User: Which surface of small ribosomal subunit protein uS8, from the Patescibacteria group, does this nanobody cover?

Target: MTDPISDMIIRIKNAAMAGNDVVSMPQSKIKVAIADKLKQRGVVSDIASRGKNVGKTLELTLARDEKGTYKFIDVRRVSKPGCRVYFSAHDIRPIMGGTGTLLISTPKGILFGHEARQEGVGGEPLFEIW

Starting nanobody: QVQLVESGGGLVQAGGSLRLSCAASGFTVSENSMYWYRQAPGKEREWVAAIWVARGPTEYADSVKGRFTISRDNAKNTVYLQMNSLKPEDTAVYYCYVLSDDEYWGQGTQVTVSA

The two are predicted to dock like this:
């Protein structure tokens, strides 16, 4: 896999399209950090780790509202292999008039765009979700 | 297998300089953002400097801005931290770091700045 973050995004989008609430993927530190942020945003309702030692599986449960609708519309990859992107704290702008959320990899961890701006740190923008 | 090996730490008097090196193997430094962190005794690890992927700039914590410079030598697959105008509060173990799919830390190198 040359882009594990794109793989994660694709699995989440495919699961939502199929009406499958549970999404599985190979676990990694960056994916766990992303999953935690997606839970904070309300896109994910539960995070579980399956297996022991090497080769753990990360399971995400996608959140639904009271009408059974998933808590996101779409996801767009930003910085990717072959086309890496950097944003300074100043470069970070509200997405979709404030309704979307940027996830950005910074020296202070995986942050939302507004958190990175508040902390005064730049980073590598991973994806936008709305 | 990813490895990061720091070197260049030591004892130096306030106002002095040191250059830390981080030799990387198992990945290409020019294709990854690379970081330096430090941890003083009894304190949490804190970010010091970043050098972003090939076309990105460098970025520094406010406490070291203007005194420290991060750089890399792609031919040697090595990242450097040039530390000038050192202060006693710079005393810490300095760690090299990369996050790709998983995170990797070096073993650390001790920097001690005497008054």
């Amino acid at each position: 896999m040359t882009d594990p973050i794109s793989d994660m995004i694709i699995r989440i989008k495919n699961a939502a399209m199929a009406g499958n609430d549970v999404v599985s993927m190979p676990q990694s530190k960056i994916k766990v950090a992303i999953a935690d942020k997606l839970k904070q945003r309300g896109v994910v309702s539960d995070i579980a780790s399956r297996g022991k030692n090497v080769g753990k599986t990360l399971e995400l449960t996608l959140a639904r509202d009271e009408k059974g609708t998933y808590k996101f519309i779409d996801v767009r990859r930003v910085s990717k292999p072959g086309c890496r992107v950097y944003f300074s704290a100043h470069d970070i702008r509200p997405i979709m008039g404030g309704t979307g959320t940027l996830l950005i990899s910074t020296p202070k961890g995986i942050l939302f765009g507004h958190e990175a701006r508040q902390e005064g740190v730049g980073g590598e923008p991973l994806f936008e979700i709305w | 297998q990813v490895q990061l090996v720091e070197s260049g730490g030591g004892l130096v008097q306030a106002g002095g300089s040191l250059r830390l090196s981080c030799a990387a193997s198992g990945f290409t430094v020019s294709e990854n953002s690379m970081y330096w962190y430090r941890q003083a005794p009894g304190k949490e690890r804190e970010w010091v400097a970043a050098i972003w992927v090939a076309r990105g700039p460098t970025e520094y914590a406010d406490s070291v801005k203007g005194r420290f410079t991060i750089s890399r030598d792609n031919a040697k697959n090595t990242v450097y931290l040039q530390m000038n105008s050192l202060k006693p509060e710079d005393t810490a173990v300095y760690y090299c770091y990369v996050l790709s799919d998983d995170e990797y830390w070096g073993q650390g190198t001790q920097v001690t700045v005497s008054a």

Reply: It covers two patches. Target loop residues Arg84, Tyr86, Pro107, Gly122 and Gly123 meet CDR1, CDR2 and the framework, while target Pro4, Ser28, Lys29 and Ile30 meet CDR3. Numbering is sequential along each chain, not an antibody scheme. All structures and outcomes here are computed predictions, untested by experiment.

User: Each trial modifies the best design so far, the parent sequence. What does Ser100 to Asp in CDR3 do?

Reply: Predicted affinity rises, and Asp100 is kept. Both residues only graze target Ile30, so the contacts do not explain the gain.

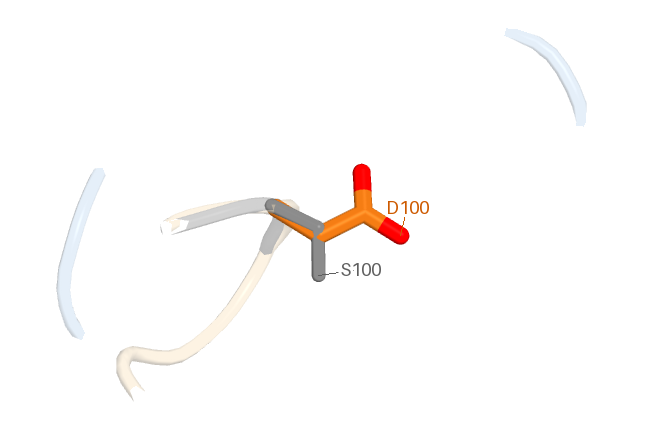
Ser100 to Asp, with the old side chain gray and the new orange; target residues, blue in close-ups, are too distant to appear here. Only one of the repeated predictions is pictured each time, with dashes for its possible hydrogen bonds; the description keeps to bonds found in a majority of the models.

User: And Glu103 to Gln, in the same loop?

Reply: The design scores far below the parent sequence. Glu103 forms a salt bridge with target Lys29, and with glutamine the nanobody has no reliable placement. Glutamine is similar in size but neutral, so the lost charge pair may matter in this setting.

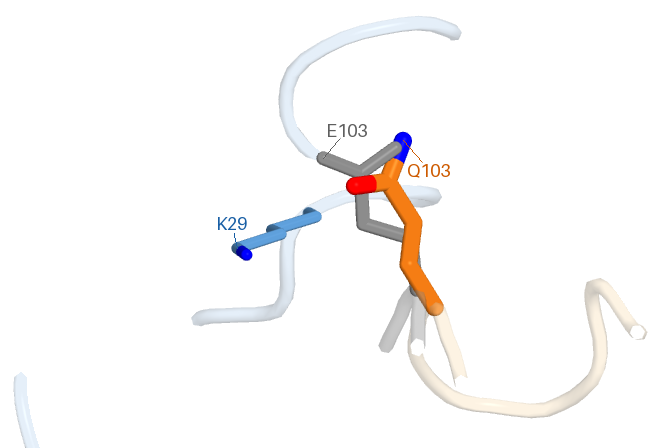
Glu103 to Gln, with target Lys29.

User: What about Asp101 to Arg with Glu103 to Lys?

Reply: Predicted affinity is about level, and the parent sequence stays. Arg101 still touches target Pro4 but loses aspartate's hydrogen bonds to Ser28, Lys29 and Ile30. Lys103 rests against target Lys29 and Ile30 without a salt bridge. Binder Glu59 and Asp102 also lose contacts, though Asp102 gains a hydrogen bond to the target's Ile30 backbone. The new contacts may compensate, so the salt bridge appears dispensable in some contexts.

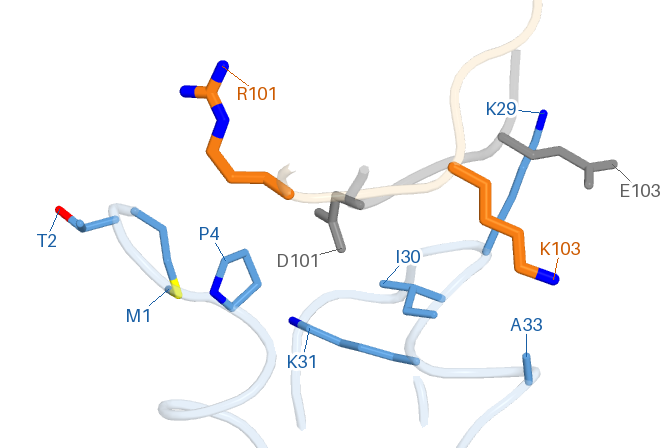
Asp101 to Arg and Glu103 to Lys, with target Pro4, Lys29 and Ile30.

User: How does Leu99 to Lys in CDR3 fare?

Reply: It gives a poorer predicted binder. Leucine lies against target Ile30, whereas lysine hydrogen-bonds to target Ser105 and the Thr106 backbone. Binder Asp101 also loses its backbone bond to Lys29. The new polar bonds apparently cannot repay the lost hydrophobic contact.

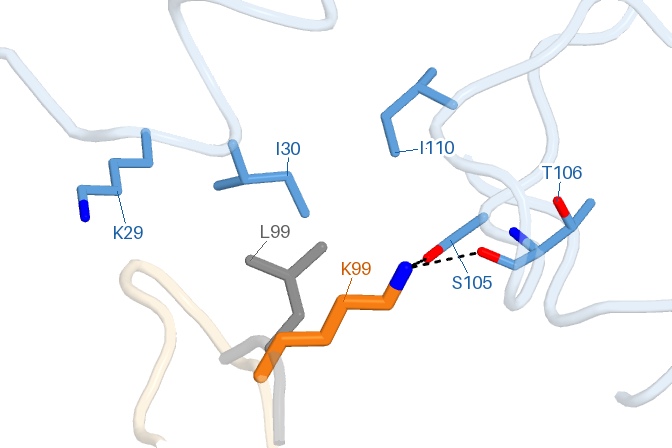
Leu99 to Lys, with target Ile30, Ser105 and Thr106.

User: What happens with Asp101 to Thr plus Glu103 to Asp?

Reply: Predicted affinity falls sharply. The original pair holds target Ser28 through Ile30, while the variant has no dependable binding geometry. A shorter acid might reach Lys29 poorly, but this trial cannot separate the replacements.

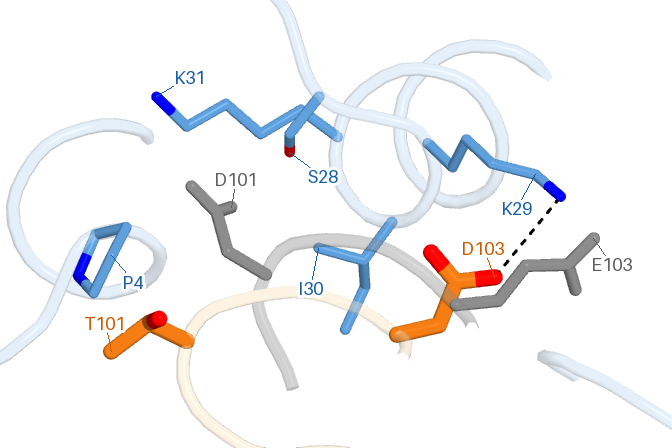
Asp101 to Thr and Glu103 to Asp, with target Ser28, Lys29 and Ile30.

User: And Leu99 to Phe?

Reply: This is expected to be a much weaker binder. Leucine's contact with target Ile30 gives way to an uncertain complex. Phenylalanine is also hydrophobic, which suggests that size and shape matter here.

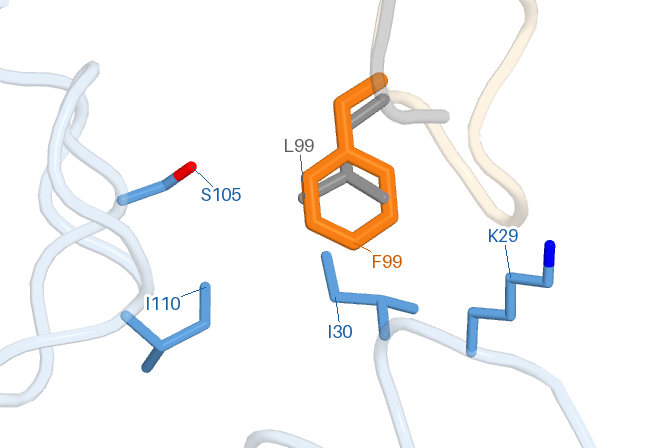
Leu99 to Phe, with target Ile30, Ser105 and Ile110.

User: What does Asp101 to Tyr do?

Reply: The result is far inferior by the score. Tyrosine touches target Pro4 and hydrogen-bonds to Arg84, but abandons the bonds to Ser28, Lys29 and Ile30. Binder Glu59 also loses its bond to target Gly122. The ring probably displaces CDR3 from its backbone pairing.

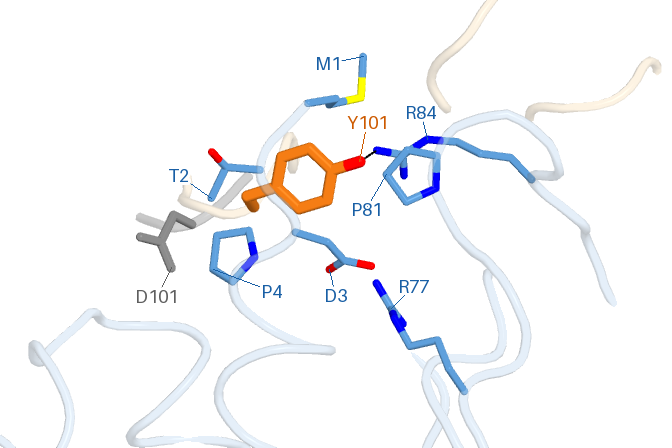
Asp101 to Tyr, with target Pro4 and Arg84.

User: How about Gly56 to Leu in CDR2 with Glu103 to Tyr?

Reply: The pair scores far below the parent sequence. Beforehand, Gly56 has no stable target contact and Glu103 pairs with target Lys29. Afterward, the complex is too uncertain to read, and either replacement could be responsible.

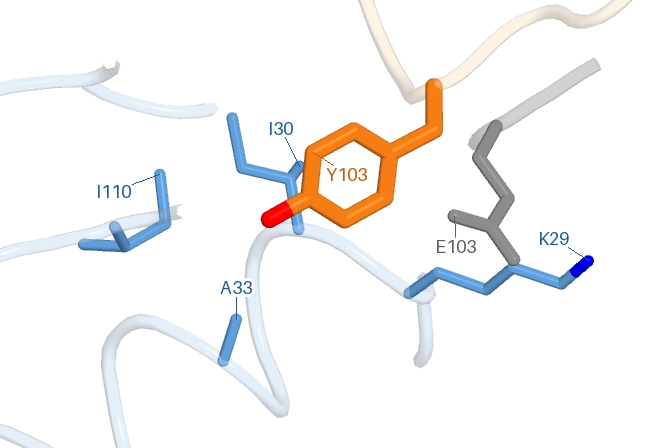
Glu103 to Tyr, with target Lys29 and Ile30.

User: And Val53 to Pro with Ala54 to Gly, both in CDR2?

Reply: This is a better predicted binder, and both are carried forward. Proline leans on target Arg84 as valine does, and position 54 still lacks a lasting contact. Binder Ser33 gains a hydrogen bond to target Glu124, perhaps because rigid proline and flexible glycine let the loops settle differently.

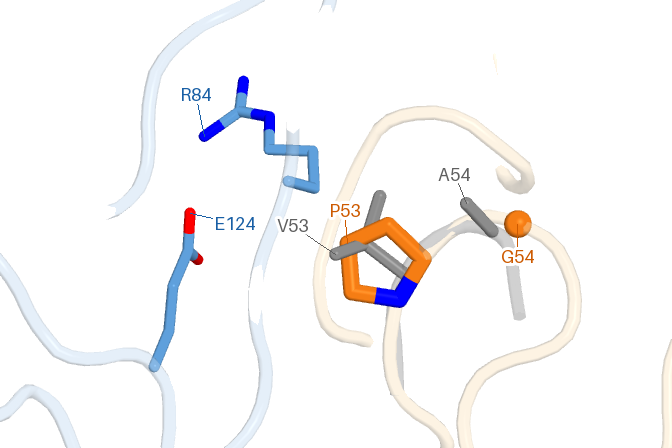
Val53 to Pro and Ala54 to Gly, with target Arg84 and Glu124.

User: What comes of Ser33 to Asn in CDR1?

Reply: Predicted affinity rises, so Asn33 joins the parent sequence. Both residues hydrogen-bond to target Glu124. The longer amide may reach that carboxylate more comfortably, although the contacts show no difference.

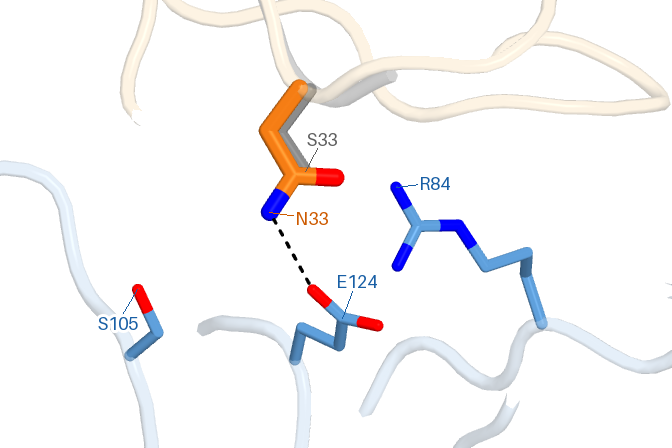
Ser33 to Asn, with target Arg84, Ser105 and Glu124.

User: What about Gly56 to Asp with Asp100 to Pro?

Reply: The design is superior by the score, and both are kept. Position 56 still makes no consistent contact, and position 100 shifts from brushing target Ile30 to brushing Pro4. Binder Glu59 now nestles against target Tyr86 and Gly122. Proline may stiffen CDR3 usefully, but neither replacement can take sole credit.

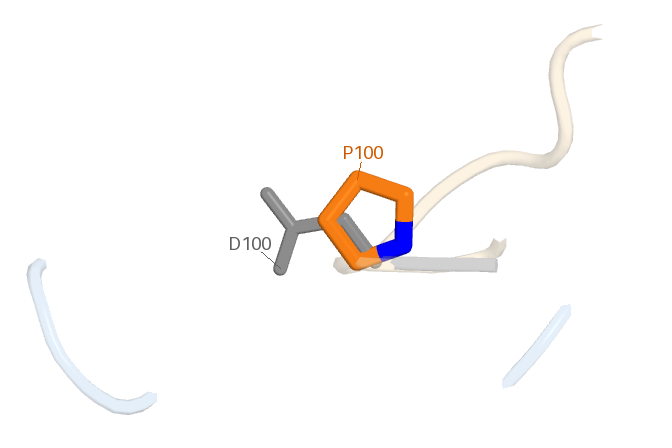
Asp100 to Pro, with no target residue near enough to draw.

User: How does Asn33 to Phe with Trp52 to Tyr fare?

Reply: It makes a far poorer predicted binder. In the parent sequence, Asn33 bonds to target Glu124 and CDR2's Trp52 spans target Tyr86, Pro107, Gly122 and Gly123. The variant cannot be placed with confidence. Phenylalanine's side chain cannot make that hydrogen bond and tyrosine offers a smaller ring, so either could contribute.

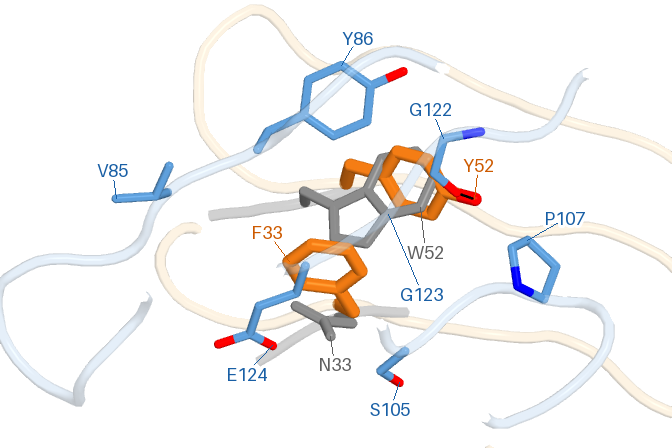
Asn33 to Phe and Trp52 to Tyr, with target Tyr86, Pro107 and Glu124.

User: And Asp101 to Thr alone?

Reply: Predicted affinity falls. Threonine preserves the contact with target Pro4 and the backbone bonds to Lys29 and Ile30, but loses every contact with Ser28. Aspartate's fit to that serine therefore seems useful.

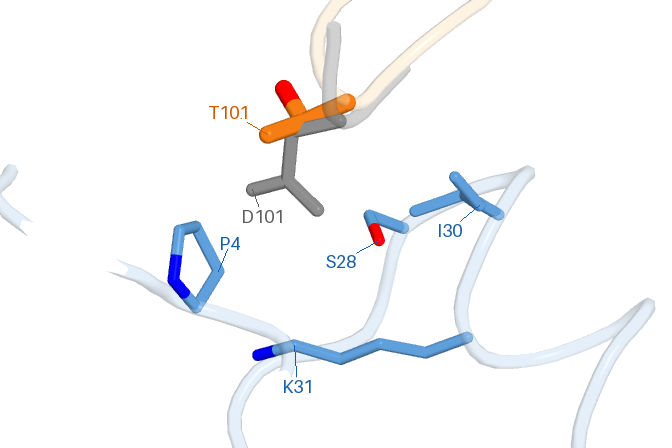
Asp101 to Thr, with target Pro4, Ser28 and Ile30.

User: What does Pro100 to Leu do?

Reply: The variant is expected to be a weaker binder. A glancing contact moves from target Pro4 to Ile30, and binder Asp102 gains contact with target Lys29. These changes do not explain the decline, which may reflect losing proline's backbone restraint.

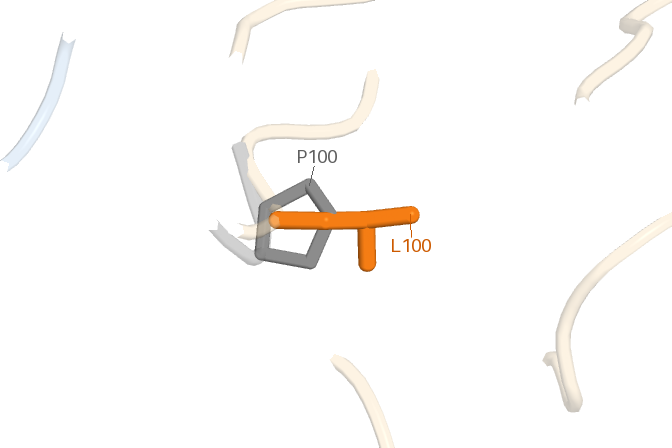
Pro100 to Leu, with no target residue close enough to show.

User: And Leu99 to Ser with Pro100 to Val?

Reply: That design scores far below the parent sequence. Leu99 meets target Ile30 and Pro100 skims Pro4, but the variant has no trustworthy pose. Lost hydrophobic contact and a looser loop are both plausible causes.

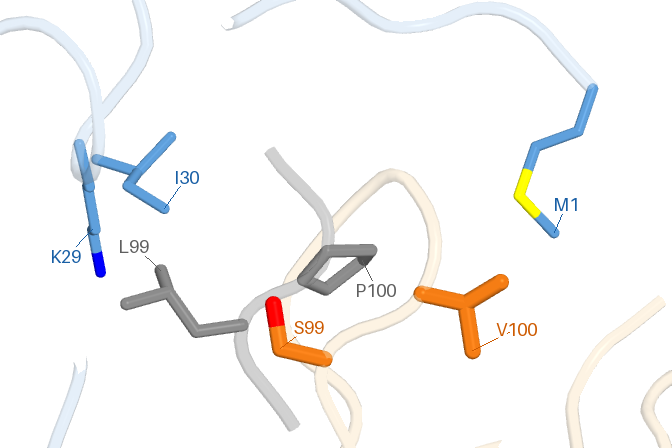
Leu99 to Ser and Pro100 to Val, with target Lys29 and Ile30.

User: Which design is best overall?

Reply: It combines Ser33 to Asn, Val53 to Pro, Ala54 to Gly, Gly56 to Asp and Ser100 to Pro. It scores far above the start, with a confidently predicted interface.

Final sequence: QVQLVESGGGLVQAGGSLRLSCAASGFTVSENNMYWYRQAPGKEREWVAAIWPGRDPTEYADSVKGRFTISRDNAKNTVYLQMNSLKPEDTAVYYCYVLPDDEYWGQGTQVTVSA

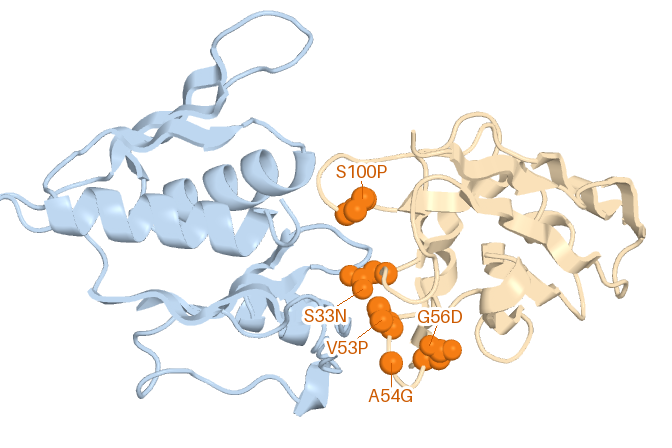
The final complex, with the target pale blue, the binder pale orange and side chains that differ from the start as orange spheres.

User: What does this target want from a binder?

Reply: The predictions favor aromatic cover for target Pro107, supplied by binder Tyr35, Trp47 and Trp52, with Tyr37 bonding to its backbone. Binder Glu59 adds hydrogen bonds to target Tyr86 and Gly122. None of these is varied alone, so their support comes mainly from contacts. Facing target Glu124, binder position 33 favors a hydrogen-bonding side chain, asparagine over serine.

In CDR3, the predictions favor medium-sized, aliphatic Leu99 against target Ile30, compact Asp101 bonding to target Ser28, and Glu103 beside target Lys29, although Arg101 with Lys103 scores comparably. Proline at 100 and the Pro53 and Gly54 pair are also favored, possibly through loop shape.

They disfavor lysine or phenylalanine at 99, threonine or tyrosine at 101, glutamine at 103, and exchanging Asn33 and Trp52 together for phenylalanine and tyrosine.